How does one protein grip a surface that mixes opposite charges with exposed backbone? This site on a DUF35 domain-containing protein from Prauserella shujinwangii poses that problem: its loops carry both acids and arginines, next to strands with a few nonpolar side chains. Our binder is a nanobody.

Target sequence: MTSPLRVIGADRVDIEGDQVSLLITRCLDCASSWFPAREQCSRCGGTRVDGDRISGQGTVYASTTVHIGAGAFPTPYALSYVDVEDIRLLAHTRSVRPLAPGTPVVLVLGEVGADGTGALWSYVAVPRTDGEVA

Starting nanobody: QVQLVESGGALVQPGGSLRLSCAASGFTVSKRTVRWYRQAPGKEREWVAGMSYSGSVTSYEDSVKGRFTISRDDARNTVYLQMNSLKPEDTAVYYCNVERFDEYWGQGTQVTVSS

Predicted starting complex, target first:
Amino acid sequence: MTSPLRVIGADRVDIEGDQVSLLITRCLDCASSWFPAREQCSRCGGTRVDGDRISGQGTVYASTTVHIGAGAFPTPYALSYVDVEDIRLLAHTRSVRPLAPGTPVVLVLGEVGADGTGALWSYVAVPRTDGEVA
Amino acid sequence: QVQLVESGGALVQPGGSLRLSCAASGFTVSKRTVRWYRQAPGKEREWVAGMSYSGSVTSYEDSVKGRFTISRDDARNTVYLQMNSLKPEDTAVYYCNVERFDEYWGQGTQVTVSS
Repeated sequence: MTSPLRVIGADRVDIEGDQVSLLITRCLDCASSWFPAREQCSRCGGTRVDGDRISGQGTVYASTTVHIGAGAFPTPYALSYVDVEDIRLLAHTRSVRPLAPGTPVVLVLGEVGADGTGALWSYVAVPRTDGEVA
Repeated sequence: QVQLVESGGALVQPGGSLRLSCAASGFTVSKRTVRWYRQAPGKEREWVAGMSYSGSVTSYEDSVKGRFTISRDDARNTVYLQMNSLKPEDTAVYYCNVERFDEYWGQGTQVTVSS
């Protein structure tokens, strides 16, 4: 890589190669988990929290096509709610077509748009087959 | 039908021990956050113990730390609370809670610590 990629939310994830892991908070007061990581539990308000790193493998909860959206992301594009362990997060999908609920996915780095300073990258959901990235 | 059913509540003397059970039917307790709450008469329900989704983190309210142990037996689809060195202040109805997006509560089991 001859120059660094501009990655949306880069401080929220750990990237090794093209694999994306989530940086999360675990509450030591009520055992809830949160993404993005935070200093206070959103369930109980407790501040006794610990960090953890979990795999970006999950399943699609819901997916939809965005036809009118932010100017940096060319439309149409697909967004998916993805369940990773007990966390539900929103991610772009690699394709413009929505994914069926229950589809196994993995989060990888992908280009999602551009602004005046160049290409924008983010973690995107891609279908997986038995431990492989599609 | 989805149910959580607590059992094991009893009258016990101070310093005694009890093991509460929370049996799930209609869903599995594996890969879910599991918690115990208690509610003493005239008080709000309070969190007592929790175990994270993976089971890797357990946590306890300060007054029970070192005396109570939460556990989960995935094969028996059951959550436990081992309560040792019981005090009169532990008298309450104890509720099991299991969550992954959807949240389930048990009906409660009465624990009474009295001499």

Every structure and every effect on binding here is a computational prediction, and none is measured. Residues are numbered sequentially along each chain, not by an antibody scheme. Each candidate alters the current lead, initially the starting nanobody, and is compared with it. Changes are always in the binder, and the contact partners named are the target's.

## Candidate 1: Y53K

Q: In CDR2, Tyr53 rests against the target's Glu85 and Asp86. Does Y53K improve binding, or is it a liability?

A: It is predicted to be a serious liability. The complex can no longer be modelled reliably. Although lysine complements the acids in charge, the ring's broad surface probably matters more.

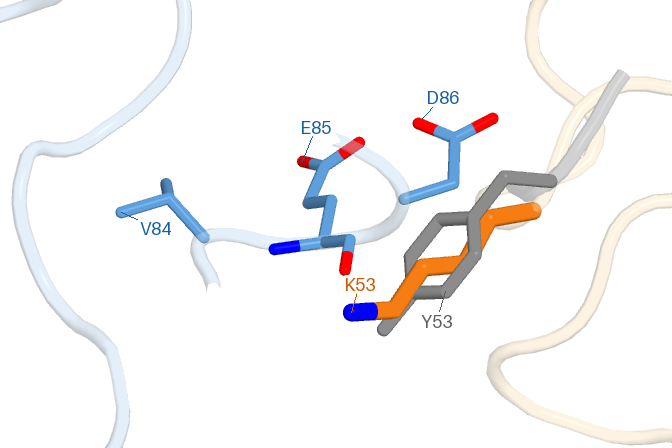
Y53K beside target Val84, Glu85 and Asp86, with the old side chain gray, the new one orange and target residues blue. Only one of the repeated predictions is pictured each time, with dashes for its possible hydrogen bonds; a bond that most other predictions lack is treated as absent in the text.

## Candidate 2: R100K

Q: Arg100 in CDR3 hydrogen-bonds to the backbone of target Glu85 and leans on Asp86. Does R100K cost us anything?

A: Yes, much predicted binding is lost, and the nanobody's placement becomes uncertain. Lysine keeps the charge, so arginine's reach and flat, hydrogen-bonding tip may be what counts.

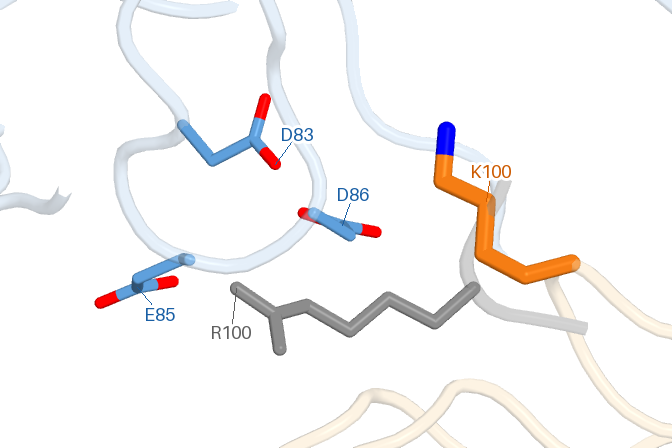
R100K overlaid on the earlier pose, near target Asp83, Glu85 and Asp86.

## Candidate 3: S59R/N97P

Q: Ser59 in CDR2 touches target Leu28 and hydrogen-bonds to its backbone, while Asn97 in CDR3 grazes Arg43. Could you tell me whether S59R/N97P is likely to hurt the interaction?

A: Yes, it is predicted to hurt badly, leaving no trustworthy binding arrangement. Arginine may crowd the target's loop, or proline may distort the base of CDR3; the pair cannot separate these explanations.

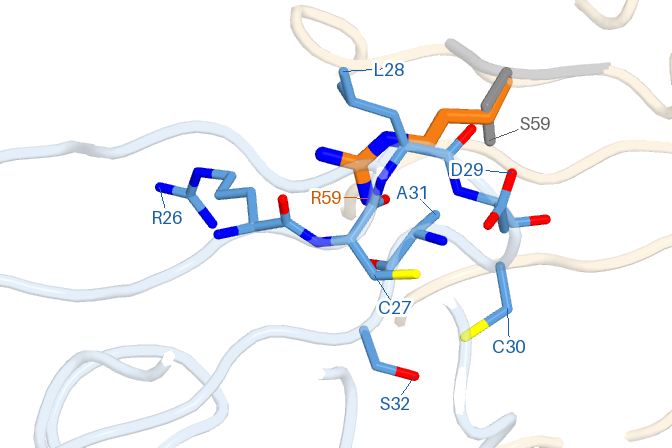
S59R overlaid on the earlier pose, along target Arg26 to Ser32.

## Candidate 4: R35K

Q: Arg35 in CDR1 hydrogen-bonds to target Ser32 and the Cys30 backbone, and lies against Arg43 despite their like charges. How does R35K affect predicted affinity?

A: Predicted affinity falls sharply, with no dependable model of the complex. Lysine probably retains the repulsion without matching arginine's hydrogen bonds or flat contact surface.

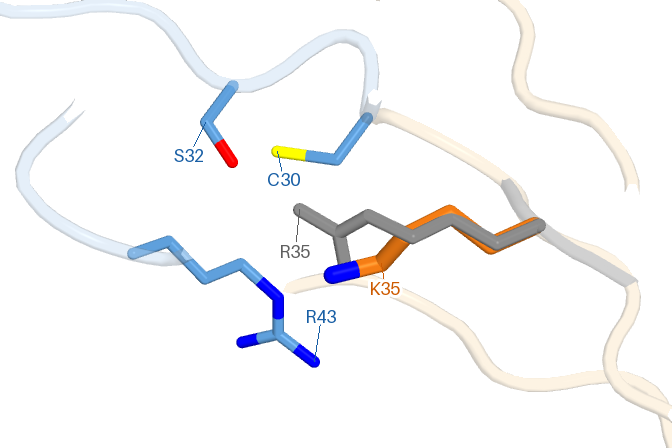
R35K overlaid on the earlier pose, with target Cys30, Ser32 and Arg43.

## Candidate 5: G50S

Q: Gly50 in CDR2 only brushes target Ala31. Is G50S an improvement or a liability?

A: It improves predicted binding and joins the current lead. Ser50 hydrogen-bonds to the Asp29 backbone and nestles against Cys30. This new anchor apparently outweighs three losses: Thr33's hydrogen bond to Asp86, Arg35's to Ser32, and Trp47's contact with Cys30.

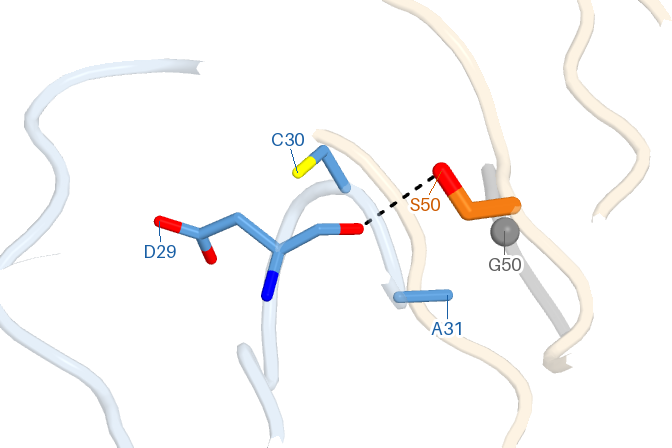
G50S beside target Asp29, Cys30 and Ala31.

## Candidate 6: R35A

Q: Arg35 now touches target Cys30 and the like-charged Arg43, and still bonds to the Cys30 backbone. Does R35A cost us any binding?

A: Yes, the predicted loss is large, and the docking is uncertain. Alanine removes the repulsion but also the side chain's contacts, which seem worth more.

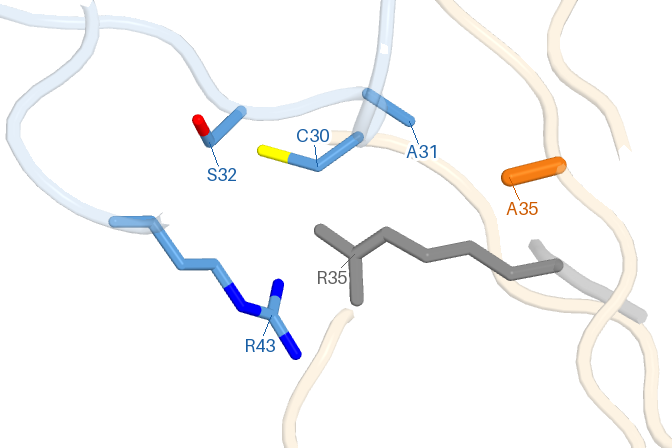
R35A with target Cys30, Ala31, Ser32 and Arg43.

## Candidate 7: F101M

Q: Phe101 in CDR3 sits against target Asp83, Asp86, Ile87 and Arg88. Would you expect F101M to hurt the interaction?

A: Yes, it is predicted to do considerable harm, and no convincing complex emerges. Methionine is hydrophobic too, but its flexible chain probably cannot fill this spot as a rigid ring does.

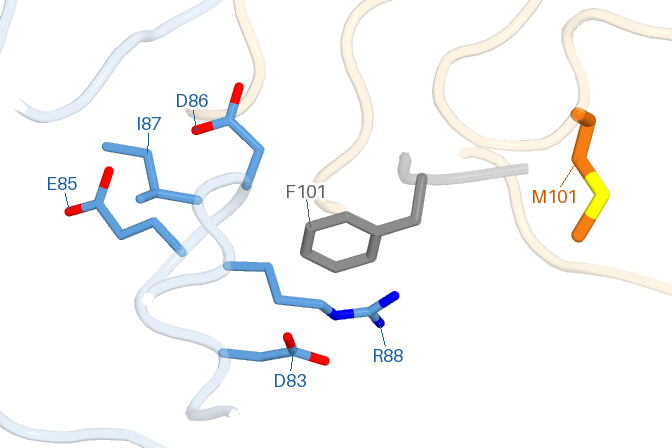
F101M overlaid on the earlier pose, among target Asp83 and Glu85 to Arg88.

## Candidate 8: S52G

Q: Ser52 in CDR2 makes only glancing contact with target Ala31. Describe the effect of S52G on predicted affinity.

A: Predicted affinity rises, and the change is kept. Gly52 still just skims Ala31, but its neighbours shift: Ser56 meets Arg26, Val57 gains contact with Arg26 and Leu28, and Ser59 no longer presses against Asp29. Glycine may free CDR2 to settle closer to the target.

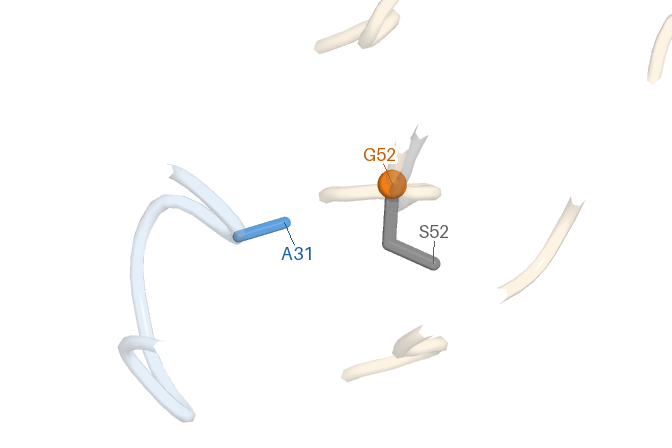
S52G next to target Ala31.

## Candidate 9: S54G/S59T

Q: In CDR2, Ser54 has no lasting contact with the target, while Ser59 hydrogen-bonds to the backbone of Leu28 and Asp29. Does S54G/S59T improve binding, or is it a liability?

A: It improves predicted binding, and both changes enter the current lead. Thr59 keeps both hydrogen bonds and also rests on Leu28, which Val57 releases. Gly54 forms no steady contact. Threonine's extra methyl may help, as may a more flexible turn, but neither change is tested alone.

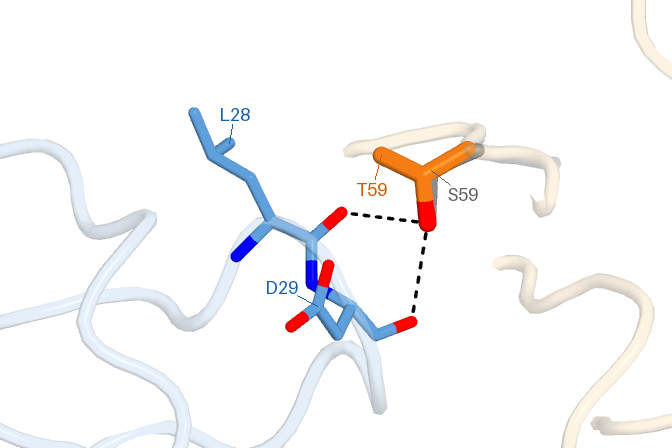
S59T against target Leu28 and Asp29.

## Candidate 10: E99R/F101G

Q: In CDR3, Glu99 forms a salt bridge with target Arg43, and Phe101 covers Asp83 and Asp86 to Arg88. Is there a binding cost to E99R/F101G?

A: Yes, a heavy predicted cost, with no reliable placement. One change sets a positive charge opposite Arg43 and the other removes the ring; either could be responsible.

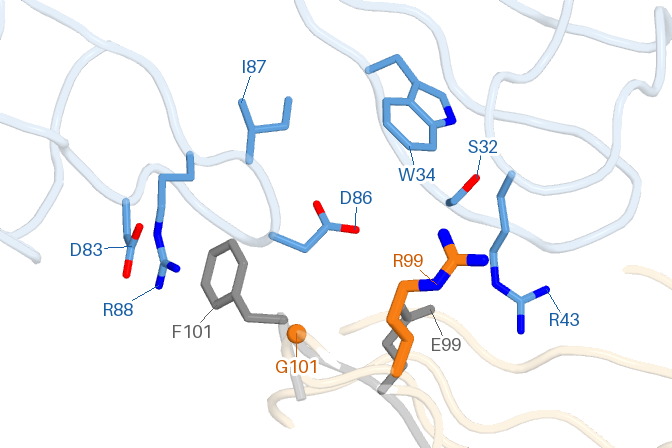
E99R/F101G overlaid on the earlier pose, with target residues including Arg43, Asp83, Ile87 and Arg88.

## Candidate 11: S56F

Q: Ser56 in CDR2 lies against target Arg26. Could you let me know whether S56F is likely to hurt?

A: Yes, the predicted interaction is much weaker. Yet Phe56 still touches Arg26, and Val57 regains Leu28, so the contacts do not explain the result.

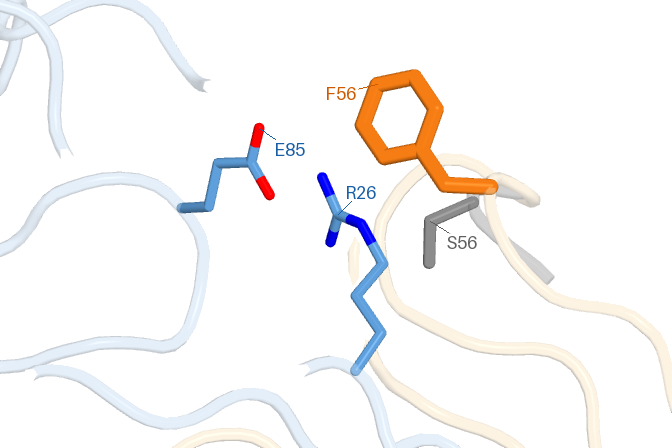
S56F near target Arg26 and Glu85.

## Candidate 12: F101G

Q: Phe101 contacts target Asp83, Asp86, Ile87 and Arg88. What does F101G alone do to predicted affinity?

A: Predicted affinity drops steeply, and the binding arrangement is unresolved. Glycine presumably leaves this patch uncovered. Since it suffices for a large loss, candidate 10 tells us little about Glu99.

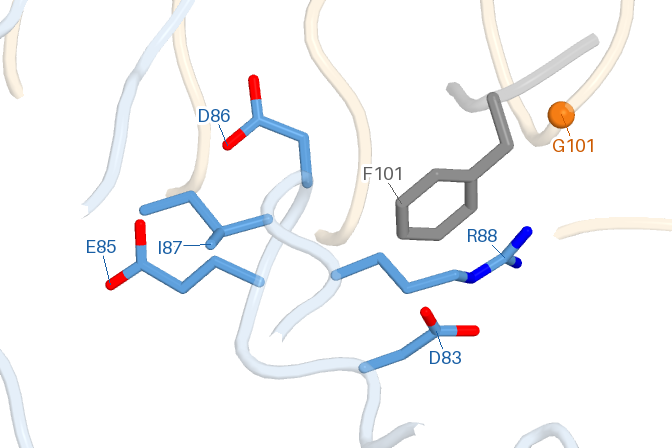
F101G among target Asp83 and Glu85 to Arg88.

## Candidate 13: T33Y

Q: Thr33 in CDR1 rests on target Ala31. Does T33Y improve binding, or is it a liability?

A: It is a major predicted liability, and the nanobody cannot be placed with confidence. Tyrosine is probably too bulky for the space beside Ala31.

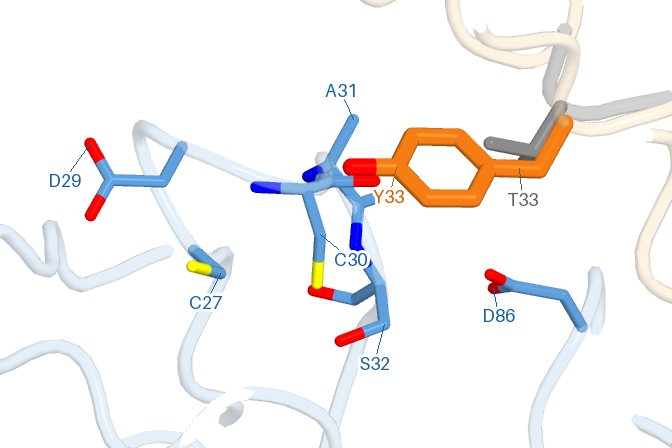
T33Y overlaid on the earlier pose, near target Asp29 to Ser32 and Asp86.

## Candidate 14: R100P

Q: Arg100 bonds to the target's Glu85 backbone and touches Asp86. Does R100P cost us anything?

A: Yes, predicted binding suffers greatly, and no credible complex forms. Proline cannot donate that hydrogen bond and may bend CDR3. Together with the lysine result, this suggests a need for arginine itself.

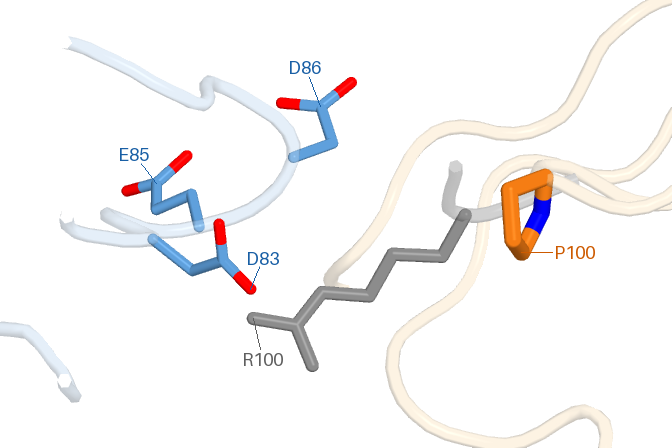
R100P overlaid on the earlier pose, beside target Asp83, Glu85 and Asp86.

## Candidate 15: T59K

Q: Thr59 touches target Leu28 and hydrogen-bonds to the backbone there and at Asp29. Is T59K likely to hurt the interaction?

A: Yes, severely, by prediction. Lys59 loses those contacts and brings its positive charge near Arg48, while Val57 leaves Ala31. A short hydroxyl side chain seems to suit this backbone better than a long basic one, which also fits candidate 3.

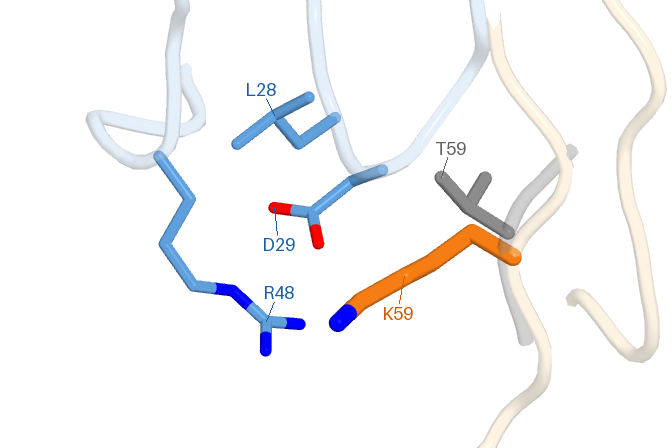
T59K with target Leu28, Asp29 and Arg48.

## Candidate 16: F101Y

Q: Phe101 spans target Asp83, Asp86, Ile87 and Arg88. Describe what F101Y does to predicted affinity.

A: Predicted affinity falls a long way. Tyr101 touches Arg88 and hydrogen-bonds to its backbone but loses the other three partners. Elsewhere, Thr33 trades Ala31 for a hydrogen bond to Asp86, Val57 gains Leu28, and Thr59 presses against Asp29; Arg35 stops resting on Cys30, and Trp47 loses its bond to the Asp29 backbone. The added hydroxyl probably displaces the ring and shifts the interface.

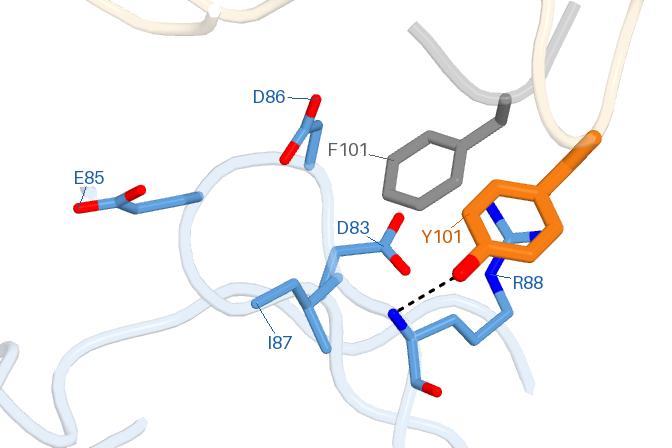
F101Y among target Asp83 and Glu85 to Arg88.

## What this target wants

The best design is candidate 9, carrying G50S/S52G/S54G/S59T. Its predicted binding is far better than the starting nanobody's, and its interface is modelled with confidence.

Final sequence: QVQLVESGGALVQPGGSLRLSCAASGFTVSKRTVRWYRQAPGKEREWVASMGYGGSVTTYEDSVKGRFTISRDDARNTVYLQMNSLKPEDTAVYYCNVERFDEYWGQGTQVTVSS

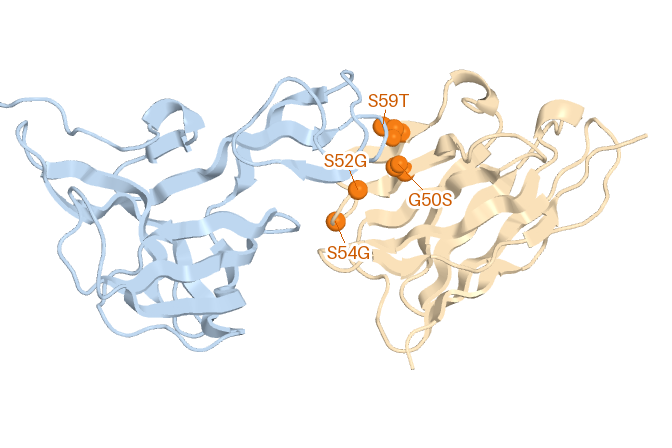
The final complex, with the target pale blue, the binder pale orange and side chains that differ from the start as orange spheres.

Along the target's Leu28 to Cys30 loop, the predictions favor hydrogen bonds to backbone. Small hydroxyl side chains at binder positions 50 and 59 supply them, alongside Trp47 and Arg35. Nearby, they favor compact residues: Thr33, Gly52 and Ser56, with Gly54 supported only in combination.

Across the target's Asp83 to Arg88 stretch, they favor Tyr53's ring, Arg100's hydrogen-bonding tip and, at 101, phenylalanine over every substitute tried. Target Arg43 receives salt bridges from binder Glu99 and Glu103 and a hydrogen bond from Tyr37, although no candidate isolates their value.

The predictions argue against bulky rings at 33 or 56, lysine at 53 or 59, and replacing Arg35 or Arg100, even with the same charge. They favor keeping these shapes intact while adding small, well-placed contacts through CDR2.